Mutating a nanobody against the chaperone HybE

The target is HybE, a [NiFe]-hydrogenase assembly chaperone from Betaproteobacteria.

Target sequence: MNQRLRVPAFRPPLPPPAAAIADDPSQRLEAMYRRIWAAGMCDLPFVNPALAVEALGFRRWQGDWVGALITPWFLNLFILPGGGTLWSELPSGERCKVAFPVGTLEFIADHDAAADAEREIPAYRYCPLFAPVGQFATQDAARGAALAALEVLLAPPPAGESSAGAEAVPALPATPGEGATPLAGGAIGAASVAEAAGERGGPEPRPDSSRRAFFRRVAGR

Starting nanobody, numbered sequentially along the chain: EVQLVESGGGLVQPGGSLRLSCAASGFTFSTYPMGWFRQAPGQEREFVAAITRDGSDTDYSDSAEGRFTISRDNAKNTVYLQMNSLKPEDTGVYFCARFNLASANRDRNVWGQGTQVTVSS

Structure prediction before any mutation:
């Protein structure tokens, strides 16, 4: 019986293989993030109580799922396993570059071991577009930004431009945070997608997770 | 390797002031929101203040509002907490934090080792 050699401590364990999701994942993703919201995310700084958890625009892309999720604390793109070629098994925190017609975006692998395998989504990729989300005064504004971002991301190149633009090799995307920073040299990043959607970087309401923030928002309606 | 190193804690009389500093290294400081938490003996760690990546917005707990000011200097990779009108209930270990607001998992915050603040008459 082999004694196990110690592997480098710098790499998280590989996740269990993700089950392919056959049908529109929107309700499962919403159920999961409503649970996460209720479990403690309502105490985060910079929460926008005008927003609610909503999955938008999920569609098949190269056999997997691509869509957006609005929450009170972020608006992200998601890739979910559908049995296609975008999805590969990656440990949590691993970054991967994904090519779209407009360029390459960096996604981050994540898993929720507490997720119900039948009613939620235990494994996913996310790419931040907006975090925090205080610039969105209404759910409709956030919806518009999410759908516009997906349209830009997945649109074929305009007529008269090279259909081979997807083969260009963009520079690495910025590290995620409150939103990706645009890269020099013509790379397409999450900040570029958010900018094309028209919902980035403007004056933001001050979302407070305290009683003072709640009172201010209630009083202003 | 990501590091957050707090300093500026100490012993102070009630009504006094302290300025905490947190020096950050090993990541692109200007792309992350930052904050301060504190933990009194026998208590859970509690939120004190947060600041957006460019410093354009701040958030405070009820107990900190009006007395404490968070600020940052992205050129120096440093976040600050100016604490005025200190009270004995402000006693505790103060931790600097780097947030990841785009994640569902608060366990992915990065923490410093903390600096002790003691407010005693």
């Amino acid at each position: 019986m082999n004694q196990r050699l110690r592997v480098p401590a710098f790499r998280p364990p590989l996740p269990p293989p993700a089950a392919a999701i056959a049908d529109d994942p929107s309700q499962r993703l919403e159920a999961m993030y409503r649970r996460i919201w209720a479990a403690g995310m309502c105490d985060l700084p910079f929460v926008n109580p005008a927003l609610a958890v909503e999955a938008l625009g999920f569609r098949r892309w190269q056999g997997d799922w691509v869509g957006a999720l609005i929450t009170p604390w972020f608006l992200n793109l998601f890739i979910l396993p559908g049995g296609g070629t975008l999805w590969s098994e990656l440990p949590s925190g691993e970054r991967c570059k994904v090519a779209f017609p407009v360029g390459t975006l960096e996604f981050i692998a994540d898993h929720d071991a507490a997720a119900d395998a039948e009613r939620e989504i235990p494994a996913y990729r996310y790419c931040p577009l907006f975090a925090p989300v205080g610039q969105f005064a209404t759910q409709d504004a956030a919806r518009g930004a999410a759908l516009a971002a997906l349209e830009v991301l997945l649109a074929p190149p305009p007529a008269g431009e090279s259909s081979a633009g997807a083969e260009a090799v963009p520079a690495l995307p910025a590290t995620p945070g409150e939103g990706a920073t645009p890269l020099a040299g013509g790379a397409i990043g999450a900040a570029s997608v958010a900018e094309a959607a028209g919902e980035r970087g403007g004056p933001e309401p001050r979302p407070d997770s305290s009683r003072r923030a709640f009172f201010r928002r209630v009083a202003g309606r | 390797e990501v590091q957050l190193v707090e300093s500026g804690g100490g012993l102070v009389q009630p009504g006094g002031s302290l300025r905490l500093s947190c020096a950050a290294s090993g990541f692109t400081f200007s792309t992350y929101p930052m904050g301060w938490f504190r933990q009194a003996p026998g208590q859970e760690r509690e939120f004190v203040a947060a600041i957006t990546r460019d410093g354009s917005d701040t958030d405070y707990s009820d107990s900190a509002e009006g007395r404490f000011t968070i600020s940052r200097d992205n050129a120096k990779n440093t976040v600050y907490l100016q604490m005025n009108s200190l009270k004995p209930e402000d006693t505790g270990v103060y931790f600097c934090a780097r947030f990841n607001l785009a994640s569902a998992n608060r366990d992915r915050n990065v923490w410093g080792q903390g600096t002790q603040v003691t407010v005693s008459s």

All structures and binding outcomes described here are computed predictions, and none has been measured.

Step 1. In the nanobody's CDR3 loop, the mutation is Arg108 to Asn, and predicted affinity falls relative to the starting design. Arg108 forms a salt bridge with the target's Asp110, which the shorter, neutral asparagine cannot reproduce. Losing that charge pair may explain the result, but the variant has no reliable pose in which to check it. The starting design stays.

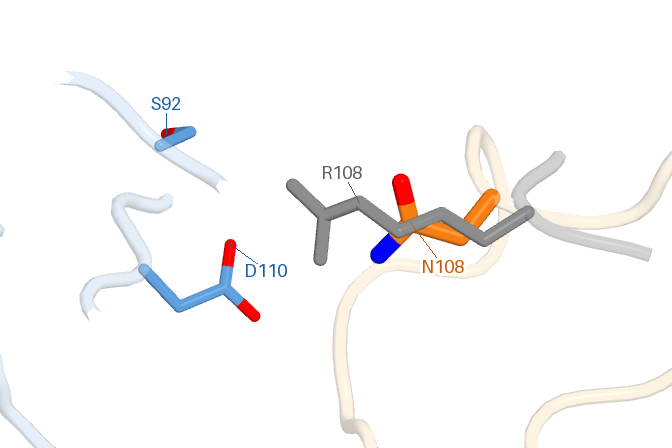
Arg108 to Asn, with the old side chain in gray, the new one in orange and the target's Ser92 and Asp110 in blue. Throughout, dashed lines are the polar contacts of just the one model drawn; the description keeps to bonds found in a majority of the models.

Step 2. Ala50 to Tyr in CDR2, together with Ser103 to Arg in CDR3, is expected to reduce affinity. Ala50 rests against the target's Pro45 and Phe46, while Ser103 makes a backbone hydrogen bond to the target's Trp73. Both replacements are much larger and could crowd the interface. Their contacts are uncertain and their effects cannot be separated, and neither is kept.

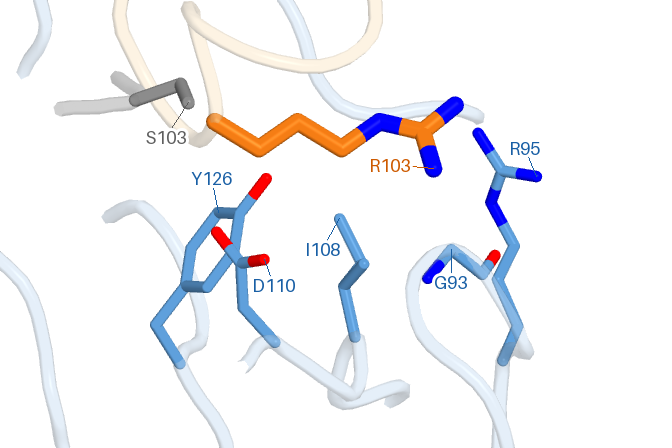
Ser103 to Arg, with the variant laid onto the earlier pose near the target's Arg95, Ile108, Asp110 and Tyr126.

Step 3. With Thr52 to Leu in CDR2, the modelled interface improves. Threonine contacts the target's Phe46. In a shifted pose, leucine keeps that contact and also reaches the target's Pro132. A longer, nonpolar side chain plausibly suits the surface formed by these aromatic and proline rings. This variant becomes the best design so far.

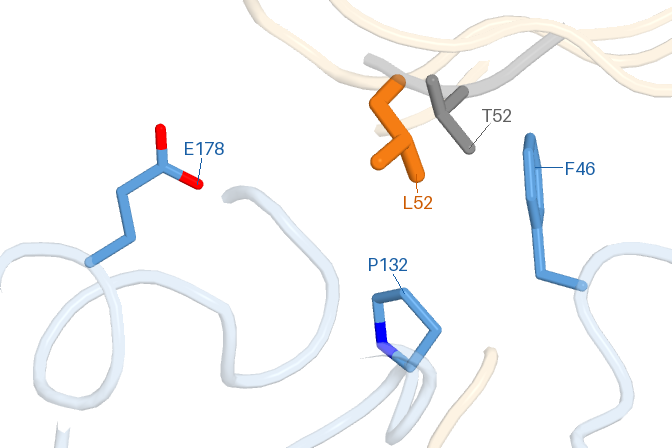
Thr52 to Leu beside the target's Phe46, Pro132 and Glu178.

Step 4. Arg108 to Asn returns, now on the Leu52 design, and predicted affinity is about unchanged. Here arginine hydrogen-bonds to the target's Ser92 and forms a salt bridge with its Asp110, whereas asparagine only grazes Asp110 as the pose moves. The contacts do not explain why this loss is tolerated, but comparison with step 1 suggests that a mutation's cost depends on the surrounding design. Arg108 stays.

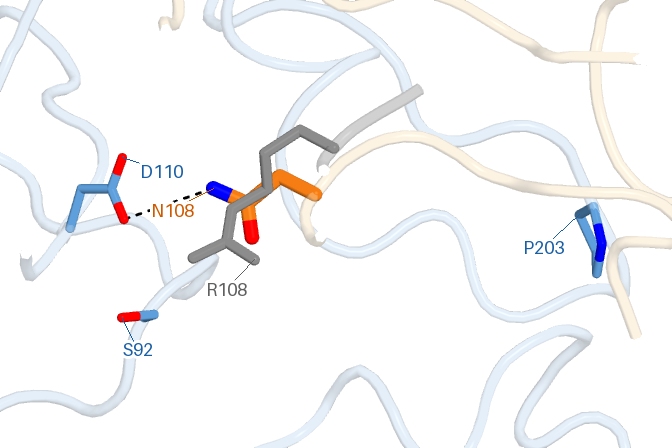
Arg108 to Asn near the target's Ser92, Asp110 and Pro203.

Step 5. Combining Ala104 to Gly with Arg108 to Asn, both in CDR3, makes predicted affinity fall sharply. In the best design so far, Ala104 lightly brushes the target's Tyr33, Ile36 and Trp73, and Arg108 engages the target's Ser92 and Asp110. The variant cannot be placed with confidence and is dropped. Since Asn108 alone makes little difference in this design, suspicion falls on the glycine.

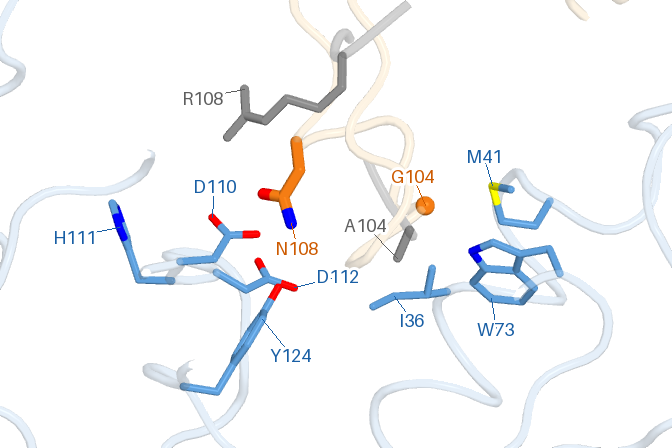
Ala104 to Gly and Arg108 to Asn, with target residues including Ile36, Met41, Trp73 and Asp110.

Step 6. Ala104 to Gly on its own is expected to reduce affinity greatly. Again no dependable pose emerges, so the glycine is enough to cause a loss like that in step 5. Alanine's faint contacts seem too small to account for it. Removing the methyl group also frees the backbone, which may unsettle the shape of CDR3. Ala104 is retained.

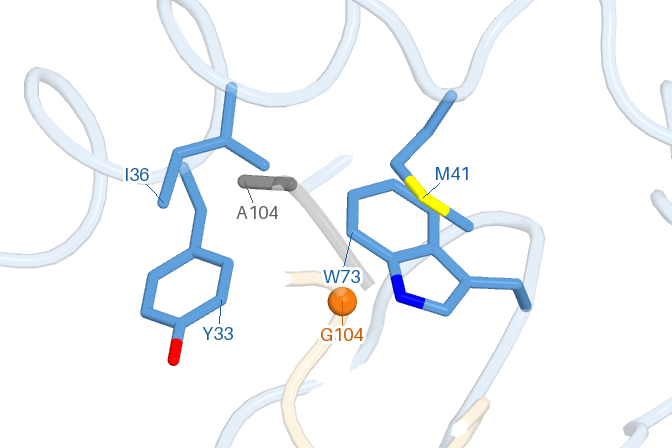
Ala104 to Gly among the target's Tyr33, Ile36, Met41 and Trp73.

Step 7. The mutation is Arg108 to Phe in CDR3, and the modelled interface deteriorates severely. A phenyl ring can replace neither arginine's hydrogen bond to the target's Ser92 nor its salt bridge with Asp110. Where the ring would sit is unresolved, but the contrast with asparagine in step 4 suggests that this site accepts a small polar group more readily than a bulky nonpolar one. The variant is set aside.

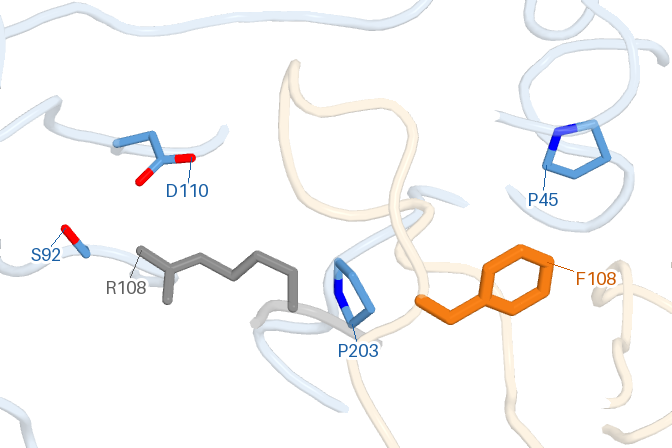
Arg108 to Phe, with the variant laid onto the earlier pose near the target's Pro45, Ser92, Asp110 and Pro203.

Step 8. Phe99 to Leu in CDR3 is expected to enhance affinity. Phenylalanine lies against the target's Pro45, which leucine hardly reaches. The pose shifts, however, and the nanobody's Arg108 now also packs against the target's Asp110. The smaller side chain may let the nanobody settle more favorably overall, despite less contact at the mutated position. Leu99 joins Leu52 in the best design so far.

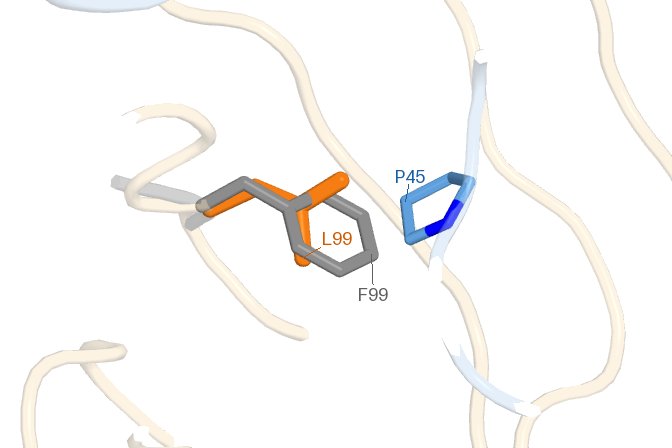
Phe99 to Leu beside the target's Pro45, with the old binder laid onto the new pose.

Step 9. After Asp59 to Gly in CDR2, predicted affinity falls steeply. Asp59 both touches the target's Phe46 and hydrogen-bonds to its backbone. Glycine has no side chain for either role, and the variant's placement becomes uncertain. The aspartate probably helps anchor CDR2 to this target loop, and it stays.

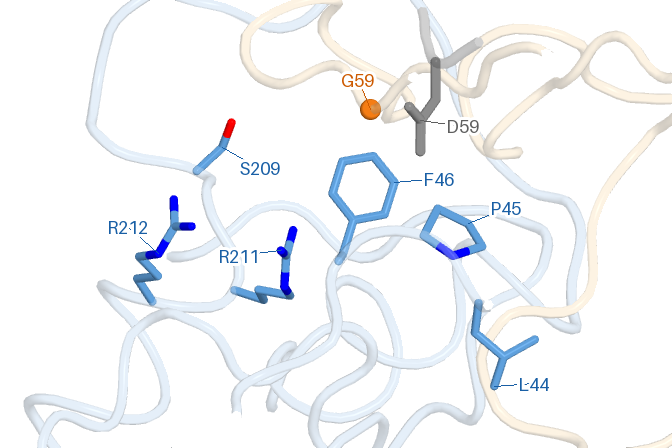
Asp59 to Gly, with target residues including Leu44, Pro45 and Phe46.

Step 10. With Leu101 to Ile in CDR3, the modelled interface deteriorates. Leucine contacts the target's Phe46 and Ala131; isoleucine keeps Ala131 but trades Phe46 for Pro132. As the pose shifts, the nanobody's Tyr32 gains the target's Gly177, and its Ala104 moves from the target's Trp73 to Tyr33. The nanobody also loses the hydrogen bond from Asn100 to the target's Tyr126 and the packing of Arg108 against the target's Asp110. The isomers are equal in size, so branching nearer the backbone may be the poorer fit. Leu101 remains.

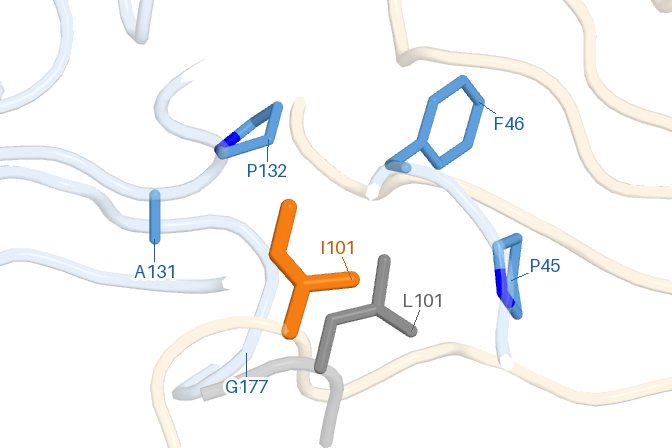
Leu101 to Ile near the target's Pro45, Phe46, Ala131, Pro132 and Gly177.

Step 11. Ile51 to Trp in CDR2 is expected to reduce affinity substantially. Isoleucine makes only glancing contact with the target's Phe46, and the variant gives no trustworthy pose. This position often points into a nanobody's core, so a large indole ring could distort the loop that presents its neighbors to the target. The mutation is discarded.

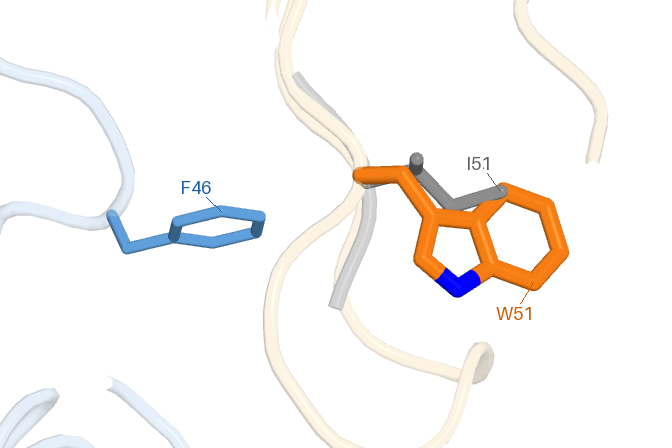
Ile51 to Trp, with the variant laid onto the earlier pose beside the target's Phe46.

Step 12. At the same position comes Ile51 to Tyr, and predicted affinity falls far below that of the best design so far. Tyrosine's contacts cannot be assigned reliably either. Isoleucine has so little contact with the target's Phe46 that both results point toward a structural role poorly served by aromatic bulk. Ile51 is kept.

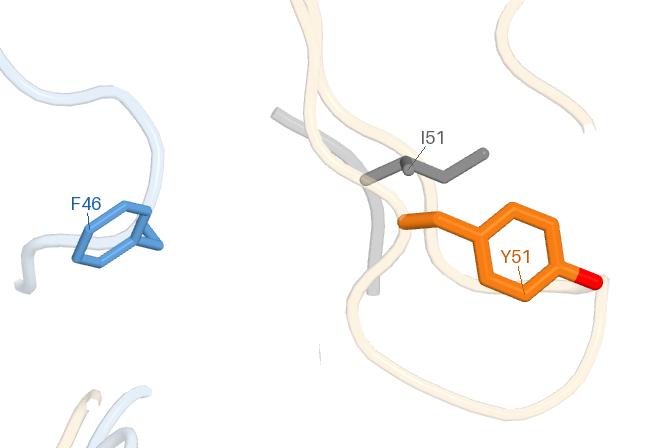
Ile51 to Tyr next to the target's Phe46.

Step 13. Pairing Leu52 to Asp in CDR2 with Ala102 to Leu in CDR3 makes the modelled interface deteriorate sharply. Aspartate brings a charge where leucine meets the target's nonpolar Phe46 and Pro132. Ala102 lies against the target's Pro128 and makes a backbone hydrogen bond to its Asn76, a close approach that extra bulk could obstruct. The new pose is uncertain, and either mutation or both could be responsible. Neither is carried forward.

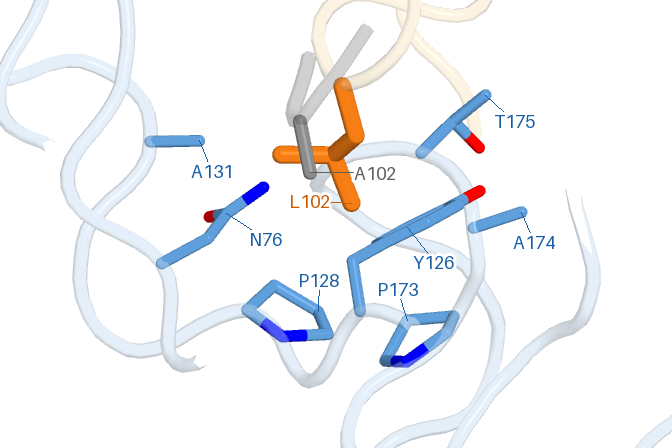
Ala102 to Leu, with target residues including Asn76, Tyr126, Pro128 and Ala131.

Step 14. When Arg53 to Asp in CDR2 accompanies Arg108 to Asn in CDR3, predicted affinity rises. Position 53 has no consistent target contact before or after. In the shifted pose, Asn108 hydrogen-bonds to the target's Asp110, replacing arginine's contacts with that residue and with the target's Ser92. These contacts do not clearly explain the gain, although the lower net charge or the new pose could contribute. Neither mutation is tested alone on this design, so the credit belongs to the pair. Both enter the best design so far.

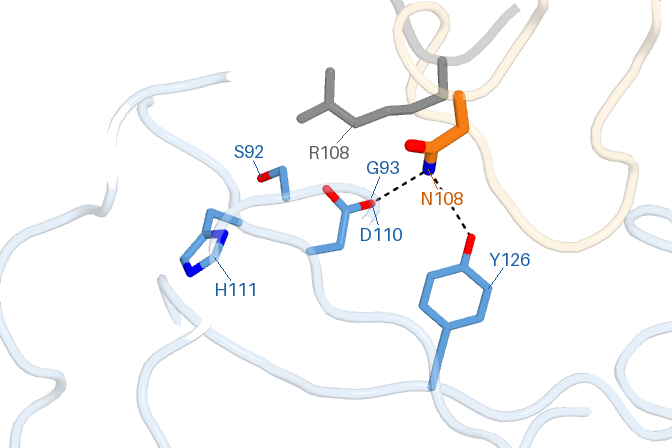
Arg108 to Asn among the target's Ser92, Gly93, Asp110, His111 and Tyr126.

Step 15. Arg106 to Tyr in CDR3 is expected to reduce affinity. Arginine lies along the target's Asp43 and forms a salt bridge with it. The pose moves, and tyrosine still touches that residue and hydrogen-bonds to its backbone. A neutral bond apparently does not make up for the charge pair here, so Arg106 stays.

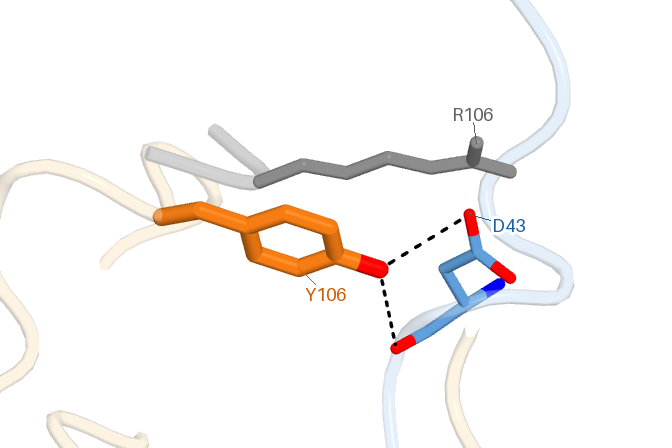
Arg106 to Tyr beside the target's Asp43.

Step 16. With Asn100 to Tyr and Ala104 to Met, both in CDR3, the modelled interface deteriorates greatly. Asparagine's hydrogen bond to the target's Tyr126 gives way to faint contacts with the target's Ile108, Tyr126, Pro128 and Ala180. Methionine reaches the target's Ile36 and Met41, whereas alanine rests on its Trp73. The pose shifts, breaking Arg106's salt bridge with the target's Asp43 and Asn108's hydrogen bond to the target's Asp110. Added bulk may displace CDR3, though neither mutation can be singled out. Both are dropped.

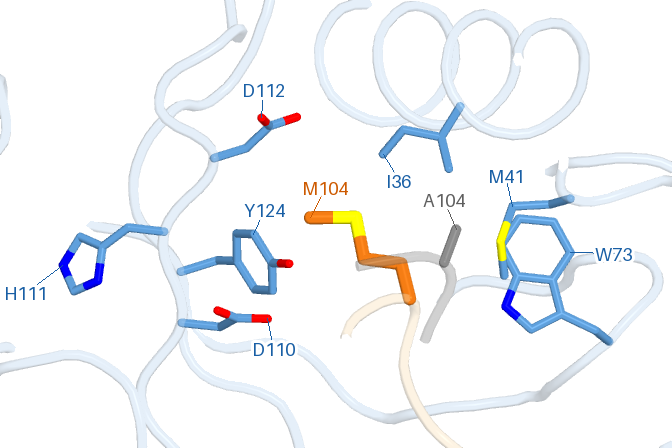
Ala104 to Met, with target residues including Ile36, Met41, Trp73 and Asp110.

The best design overall comes from step 14 and carries Thr52 to Leu, Arg53 to Asp, Phe99 to Leu and Arg108 to Asn. Its predicted affinity is far higher than that of the starting design, and its interface is modelled with confidence.

Final sequence: EVQLVESGGGLVQPGGSLRLSCAASGFTFSTYPMGWFRQAPGQEREFVAAILDDGSDTDYSDSAEGRFTISRDNAKNTVYLQMNSLKPEDTGVYFCARLNLASANRDNNVWGQGTQVTVSS

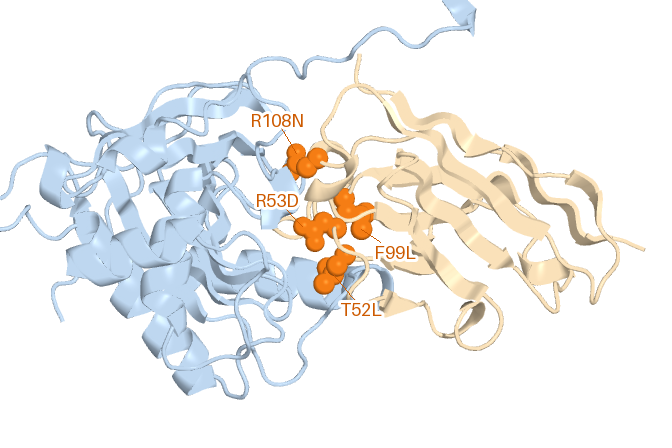
The whole final complex, with the target in pale blue, the nanobody in pale orange and the side chains that differ from the start as orange spheres.

The predictions favor a binder that surrounds HybE's Pro45 and Phe46. The nanobody's Phe47, Ala50, Leu52, Asp57 and Leu101 supply the packing, and Asp59 adds a hydrogen bond to the target backbone. Leucine is preferred over threonine at 52, over isoleucine at 101 and, despite making little contact, over phenylalanine at 99.

Along CDR3, the predictions favor small residues and well-placed polar groups. Ala102 fits against the target's Asn76 and Pro128, and Ala104 against its Trp73. Asn100 hydrogen-bonds to the target's Tyr126, Arg106 offers a positive charge to its Asp43, and Asn105 and Asn108 hydrogen-bond to its Asp110. Binder position 108 appears to need a polar side chain, with asparagine coming out ahead of arginine only alongside Asp53 in the design carrying Leu52 and Leu99.

In the binder, the predictions disfavor glycine at 59 or 104 and the aromatic replacements tried at 51, 106 and 108. They also disfavor Tyr50 with Arg103, Asp52 with Leu102, and Tyr100 with Met104, although these are judged only as pairs.